The target was a bacterial rhodanese domain-containing protein: MDEFGITAGEVKSRIKSGEKLFFVNLRHHQDWDLAVMKVKGALRVPDDGLDQHLAEIPRDRPIIVYSTCPGDEPSLRAVRFLQQQGWNDAHFLIGGFNKYCEAGLPVEEVGVGNTSKKLRGL

The starting binder was a nanobody, numbered sequentially along its chain: EVQLVESGGGLVQPGGSLTLSCAASGFTFSRAFMAWYRQAPGKKRELVAGVASPENIVYMDSVKGRFTISRDNAKNSVYLQMNSLRAEDTAVYYCAATTVARGVKKYWGQGTLVTVSS

In silico complex, binder last:
């Protein structure tokens, strides 16, 4: 389960070193209270619809996939899929959103950091 | 110490209205995600409504248009206005808070009973 895994501590170190990481949030509809918060700047996609959102995922930087559900298996599956599609620097966040938050990393409300929702009032 | 205290439950006729209140203490209320859950006898606890900000409110499908969640950050309180009540709304209603500053933590109140009966 730690193949392609990255810890929140490793994420914090890479951000501190100046790396630009892109986060993908696998949305699970049954846990609304975690579904209203996300990693700052993350793209939210349905956990069964990642293939329909590939154009929104950049190819020039590391991709970090996470979910708010217990267990990392969906995120690992998504990373394997992304690597098959040519994202060679894709990782899943070990312990997901909970470990991200424990590390003190930036969060935001859903719809604040997402480009489509943030720009809705333009 | 985190405390969530619900009030406003009671017996009401079908089609009636109730307002539930939840007074919160022991955490930074304005940074918390507030929600109402309910649990009917023999059923799983389910989300009814949640609020993060005025722009970020969710409702379960069966209560949309009938229930309104709101929060007052100055009073550290969250409310659930329940209109057009039905027998199927009978449940214990729980206030819940989710905080993320030091990891994801969820807190529960003791619940308030709502009974909709003719």
């Amino acid at each position: 389960m730690d193949e392609f895994g990255i810890t929140a501590g490793e994420v914090k170190s890479r951000i501190k070193s100046g790396e630009k990481l892109f986060f993908v949030n696998l949305r699970h509809h049954q846990d609304w209270d975690l579904a209203v918060m996300k990693v700052k700047g993350a793209l939210r996609v349905p956990d069964d619809g990642l293939d329909q959102h590939l154009a929104e995922i950049p190819r020039d930087r590391p991709i970090i996939v996470y979910s708010t559900c217990p267990g990392d298996e969906p995120s690992l599956r998504a990373v394997r899929f992304l690597q098959q599609q040519g994202w060679n620097d894709a990782h899943f966040l070990i312990g997901g959103f909970n470990k991200y938050c424990e590390a003190g990393l930036p969060v935001e409300e859903v719809g604040v950091g997402n480009t489509s929702k943030k720009l809705r009032g333009l | 110490e985190v405390q969530l205290v619900e009030s406003g439950g009671g017996l009401v006729q079908p089609g009636g209205s109730l307002t539930l209140s939840c007074a919160a203490s022991g955490f930074t209320f304005s940074r918390a995600f507030m929600a109402w859950y309910r649990q009917a006898p023999g059923k799983k606890r389910e989300l009814v409504a949640g609020v993060a900000s005025p722009e970020n409110i969710v409702y379960m499908d069966s209560v949309k248009g009938r229930f309104t969640i709101s929060r007052d950050n100055a009073k550290n309180s969250v409310y659930l206005q329940m209109n057009s009540l039905r027998a199927e709304d009978t449940a214990v209603y729980y206030c819940a808070a989710t905080t993320v500053a030091r990891g994801v933590k969820k807190y529960w109140g003791q619940g308030t009973l709502v009974t909709v009966s003719s």

All structures and effects on binding described here came from computation, not from experiment.

The first mutant carried E55R, in the binder's CDR2. The starting design could not be placed reliably on the target, so the contacts of E55 were unknown. The mutant was a better predicted binder and became the parent, the design on which further swaps were made. It adopted a defined pose, with R55 grazing target V112, T115 and S116. With contacts so light, shedding a negative charge may have mattered more than gaining arginine.

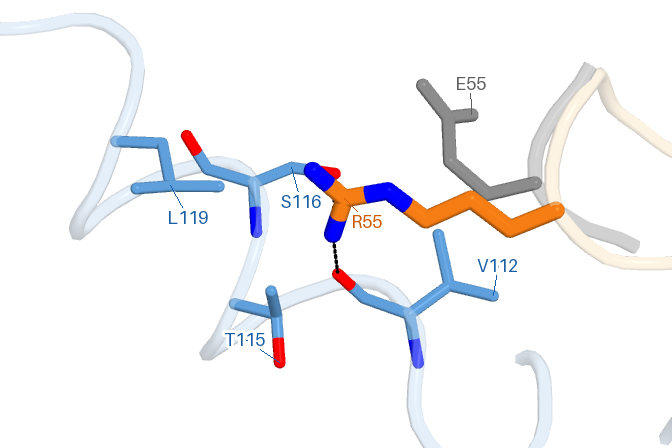
E55R near target V112, T115, S116 and L119, with the old side chain gray, the new one orange and target residues blue. Throughout, dashed lines are the polar contacts of just the one model drawn; the text goes by what most predictions agree on, which may be fewer bonds.

Next door, N56V replaced an asparagine that rested against target V36 and E109 and hydrogen-bonded to the latter. This mutant was expected to be a weaker binder and was set aside. Its pose was uncertain, but a valine side chain cannot form hydrogen bonds, so losing the link to E109 was a likely cause.

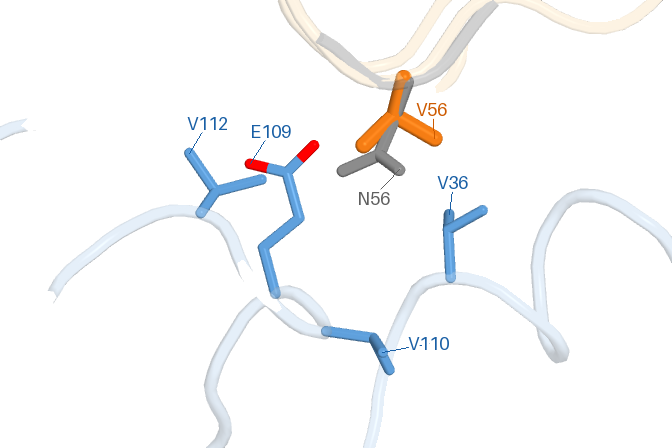
N56V laid onto the parent's pose, with target V36, E109, V110 and V112.

Two CDR3 swaps, G103A and K106N, came together. Binder G103 had brushed target N98, C101 and E102, while K106 had lain against target D33 in a salt bridge. The result was a far poorer predicted binder, and neither swap was kept. No reliable pose emerged. Neutral asparagine could not preserve the salt bridge, and alanine may have crowded the loop, but their effects could not be separated.

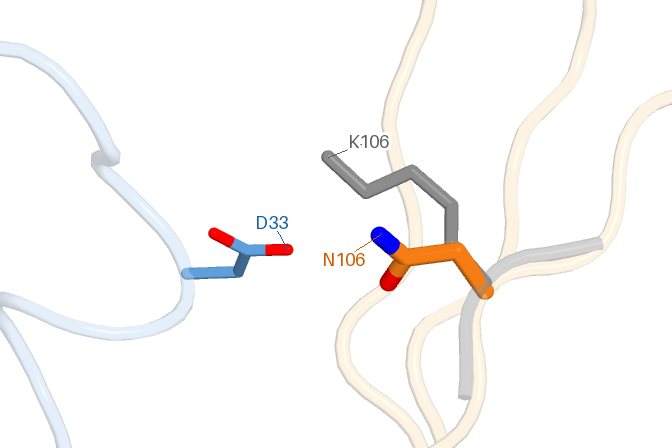
K106N overlaid on the parent's pose, beside target D33.

In CDR2, S53Q lengthened a side chain that hydrogen-bonded to target E109. The mutant was expected to be a much weaker binder than the parent and could not be placed with confidence. Glutamine can also donate hydrogen bonds, so the trouble probably lay in fitting a longer group where serine's short hydroxyl had reached.

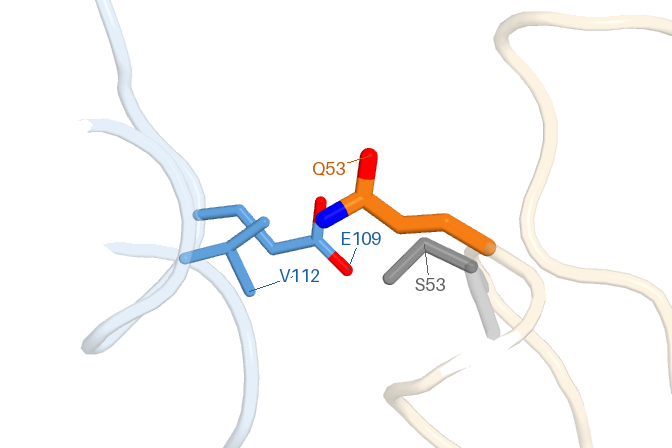
S53Q laid onto the parent's pose, near target E109 and V112.

G103R changed only the CDR3 glycine that skimmed target N98, C101 and E102. It gave a far poorer predicted binder, with no dependable pose. Arginine might have seemed a good partner for the acidic E102, but the loop probably needed glycine's small size or its unusual backbone freedom.

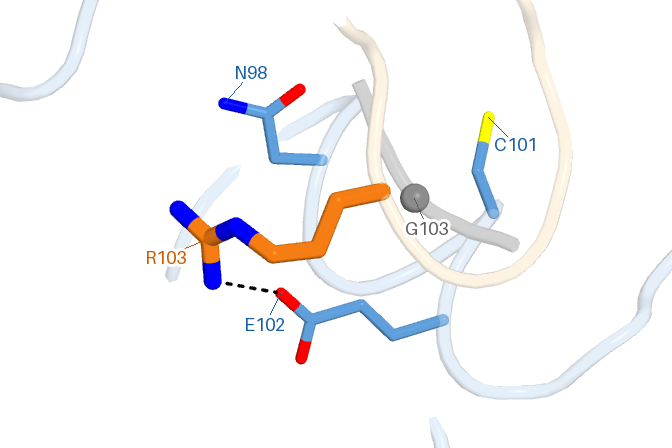
G103R with target N98, C101 and E102.

Another mutant combined V58G in CDR2 with R102G in CDR3. Binder V58 had leaned on target W32, and binder R102 had just reached target C101 and E102. The pair was expected to make a stronger binder, and both swaps joined E55R in the parent. The pose shifted: G58 had no lasting contact, G102 kept the same faint ones, and binder V100 now settled against target C101. Trimming the side chains may have let CDR3 seat more closely, though neither swap could be credited alone.

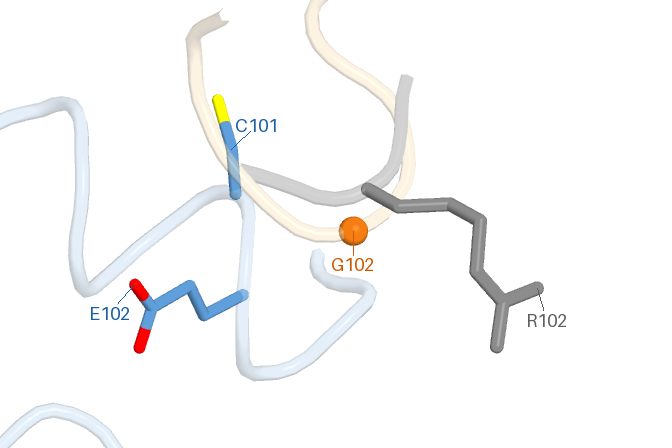
R102G beside target C101 and E102.

R55L and Y59M were then made together in CDR2. In the new parent, R55 only brushed target N114, and Y59 had no consistent partner. Predicted binding was about the same, so the parent stayed. L55 lay against target V112, while M59 remained unengaged. A positive charge at binder position 55 thus seemed dispensable, although the two swaps could have offset each other.

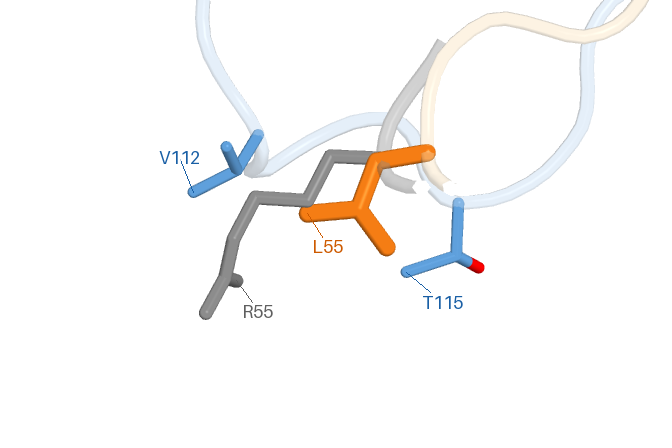
R55L near target V112 and T115.

G102N put a side chain back on the CDR3 glycine at the fringe of target C101 and E102. The mutant was expected to bind about as well as the parent and was not adopted. The pose moved, but the asparagine made the same marginal contacts, suggesting that glycine was not essential here.

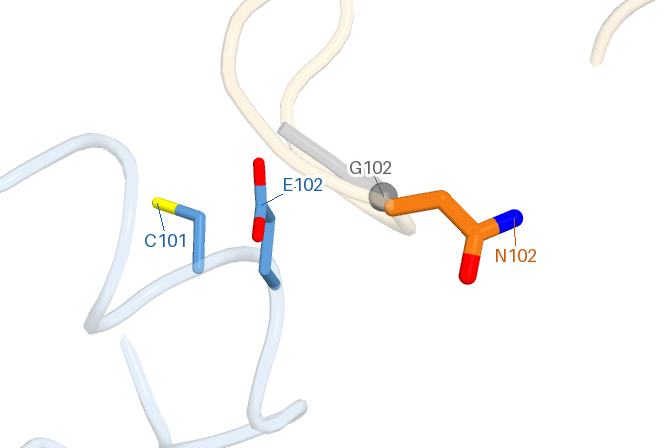
G102N with target C101 and E102.

At the same site, G102V exchanged the glycine grazing target C101 and E102 for a hydrophobic residue. This was a poorer predicted binder. The valine kept only a light touch on target E102. That small change explained little, though valine branches close to the backbone and may have resisted a loop shape open to glycine and asparagine.

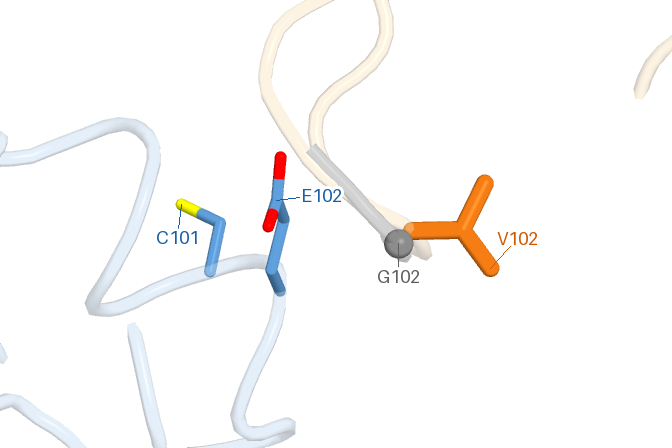
G102V next to target C101 and E102.

Y59G removed a CDR2 aromatic ring that had no stable contact with the target. Predicted binding was essentially unchanged, and the parent kept its tyrosine. The glycine just reached target G121 and L122. As the earlier methionine had suggested, this side chain appeared to contribute little to the interface.

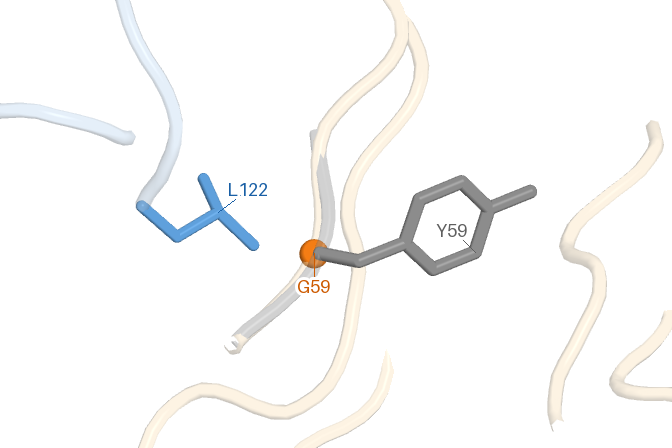
Y59G near target L122, with the parent laid onto the mutant's pose.

N56D and G102D introduced two acids into the binder. N56 had sat against target V36 and hydrogen-bonded to both E109 and the backbone of V110, while G102 had lightly met target C101 and E102. The mutant was expected to be a far weaker binder and was dropped. It had no trustworthy pose. Each aspartate would have faced a target glutamate, E109 or E102, so repulsion at either site was plausible, as was the loss of asparagine's hydrogen-bond donor.

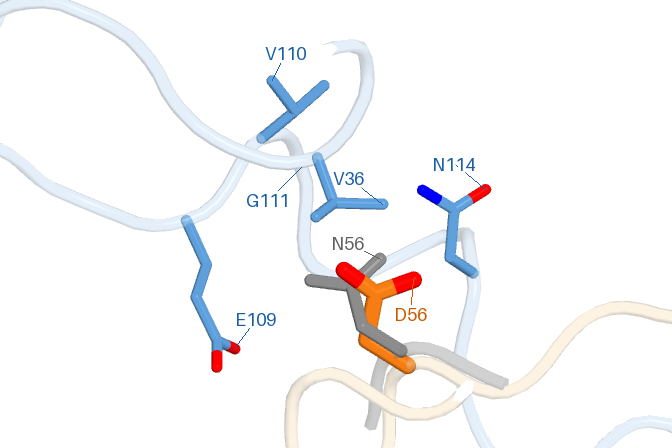
N56D overlaid on the parent's pose, among target V36, E109, V110, G111 and N114.

In CDR3, V104Q replaced a valine that nestled against target L34, F97 and N98 and made a backbone hydrogen bond to N98. A much poorer predicted binder resulted, and its placement was uncertain. Glutamine, being longer and polar, probably fitted badly against the leucine and phenylalanine and may have displaced the backbone bond too.

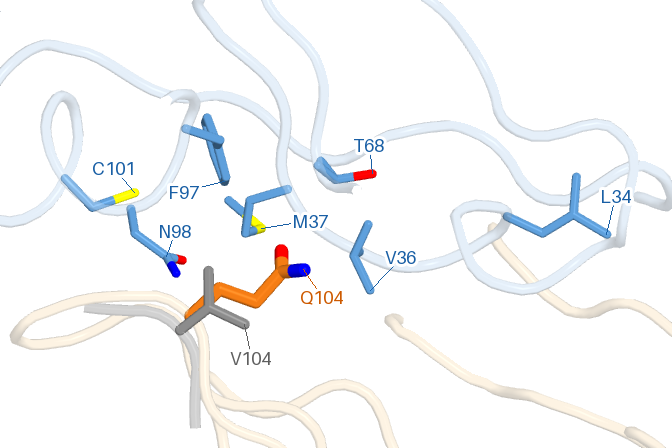
V104Q amid target residues including L34, F97 and N98.

S53T added a methyl group to the CDR2 serine that hydrogen-bonded to target E109. The mutant was expected to be a weaker binder, so serine stayed. T53 preserved the bond, but the pose shifted and binder N56 lost its own hydrogen bond to E109. The extra bulk seemed to disturb the geometry that let two binder residues hold one glutamate.

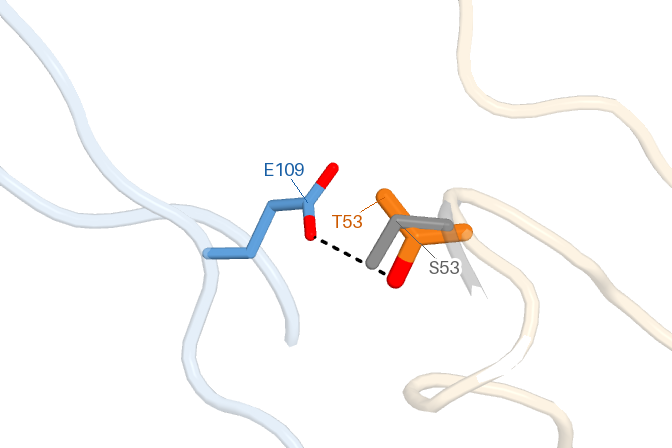
S53T beside target E109.

A52Y placed a large aromatic residue in CDR2 where alanine had scarcely reached target V36 and E109. This was a better predicted binder and became the parent. Y52 pressed against target V36, M37 and E109. Its ring probably filled space that alanine had left empty, covering the nonpolar valine and methionine side chains.

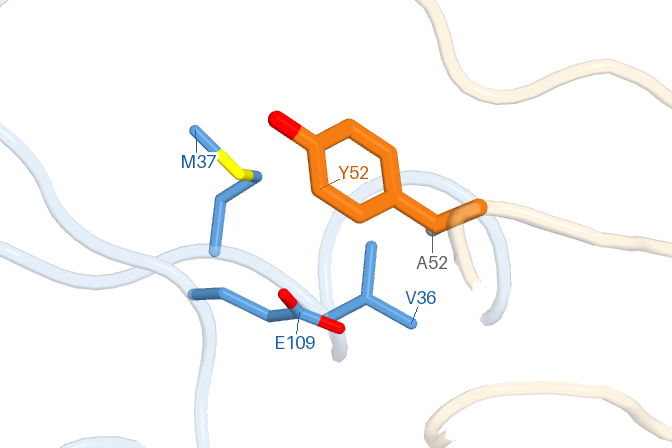
A52Y with target V36, M37 and E109, the parent laid onto the mutant's pose.

Y52K was paired with G103Y. Binder Y52 had covered target V36, M37 and E109, and G103 had skimmed target N98, C101 and E102. The mutant was expected to be a much weaker binder, and the parent stood. No clear pose was found. Lysine might have paired with E109 but lacked the ring's broad surface. Tyrosine at binder position 103 could also have accounted for the loss, given how arginine had fared there.

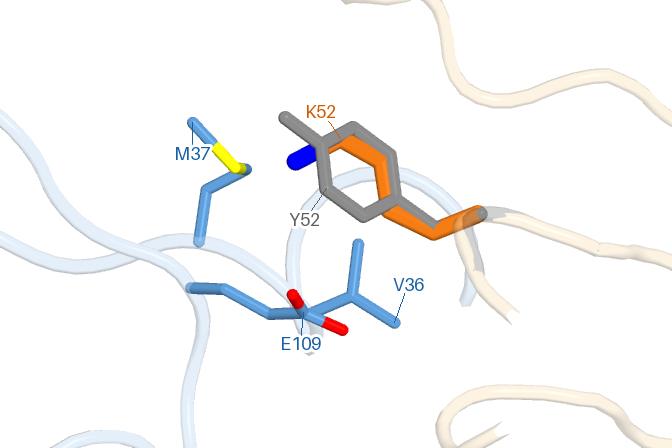
Y52K laid onto the parent's pose, facing target V36, M37 and E109.

G58E in CDR2 came with T98Y in CDR3. In this parent, G58 lightly touched target W32 and L122, and T98 lay against target D33 and hydrogen-bonded to it. The combination was a poorer predicted binder and was not carried forward. E58 rested on W32, and Y98 kept both kinds of contact with D33, but the pose moved and binder V104 lost its packing against target L34. One or both larger side chains may have levered CDR3 away from that hydrophobic patch.

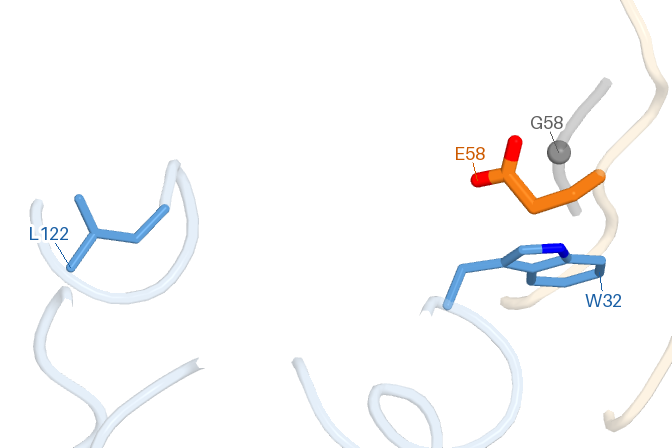
G58E near target W32 and L122.

F33R in CDR1 and V104H in CDR3 replaced two hydrophobic residues. Binder F33 had lain across target W32, D33 and V36, while V104 had fitted against target L34, F97 and N98, its backbone hydrogen-bonded to N98. This mutant was expected to be a far weaker binder and was discarded. It lacked a reliable pose. Both swaps put polar groups against largely nonpolar surfaces, a likely cost, though the share due to F33R was unknown.

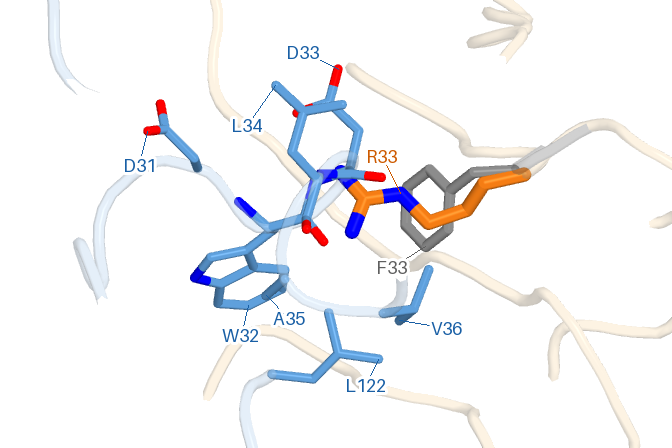
F33R overlaid on the parent's pose, with target residues including W32, D33 and V36.

The best design overall carried A52Y, E55R, V58G and R102G. It was a far better predicted binder than the start, although confidence in its modelled interface was only moderate.

Its sequence was: EVQLVESGGGLVQPGGSLTLSCAASGFTFSRAFMAWYRQAPGKKRELVAGVYSPRNIGYMDSVKGRFTISRDNAKNSVYLQMNSLRAEDTAVYYCAATTVAGGVKKYWGQGTLVTVSS

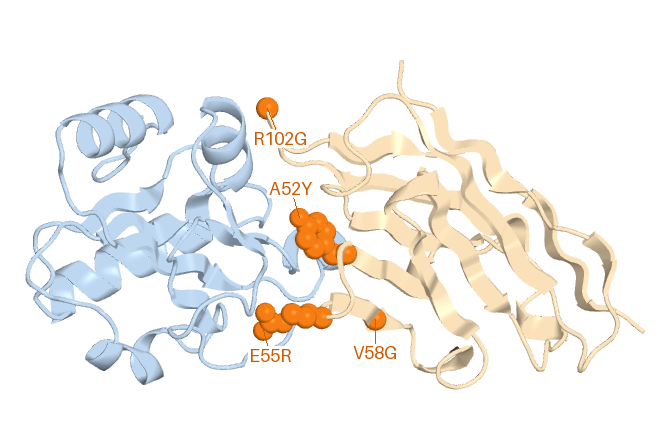
The whole final complex, with the target pale blue, the binder pale orange and the side chains that differ from the start as orange spheres.

Taken together, the predictions favored hydrophobic cover for two patches of this target. Around target W32, V36 and M37, that meant aromatic rings at binder positions 33 and 52, with framework L47 also resting on W32. Around target L34, F97 and C101, it meant the compact binder valines V100 and V104, the latter also bonded through its backbone to target N98. Two target acids called for polar partners. E109 took hydrogen bonds from the short side chains of binder S53 and N56, and D33 took a hydrogen bond from binder T98 and a salt bridge from K106. Single swaps supported the choices at binder positions 52, 53, 56 and 104, whereas the rest were inferred from contacts or paired swaps.

Elsewhere on the binder, the predictions favored glycine at 103, glycine or asparagine over valine at 102, a non-acidic residue at 55 and, less certainly, a small one at 58, while position 59 was tolerant. They disfavored extra bulk at 53 or 103, losing the hydrogen-bond donor at 56, acids facing the target's glutamates, and polar side chains in place of the hydrophobic contacts.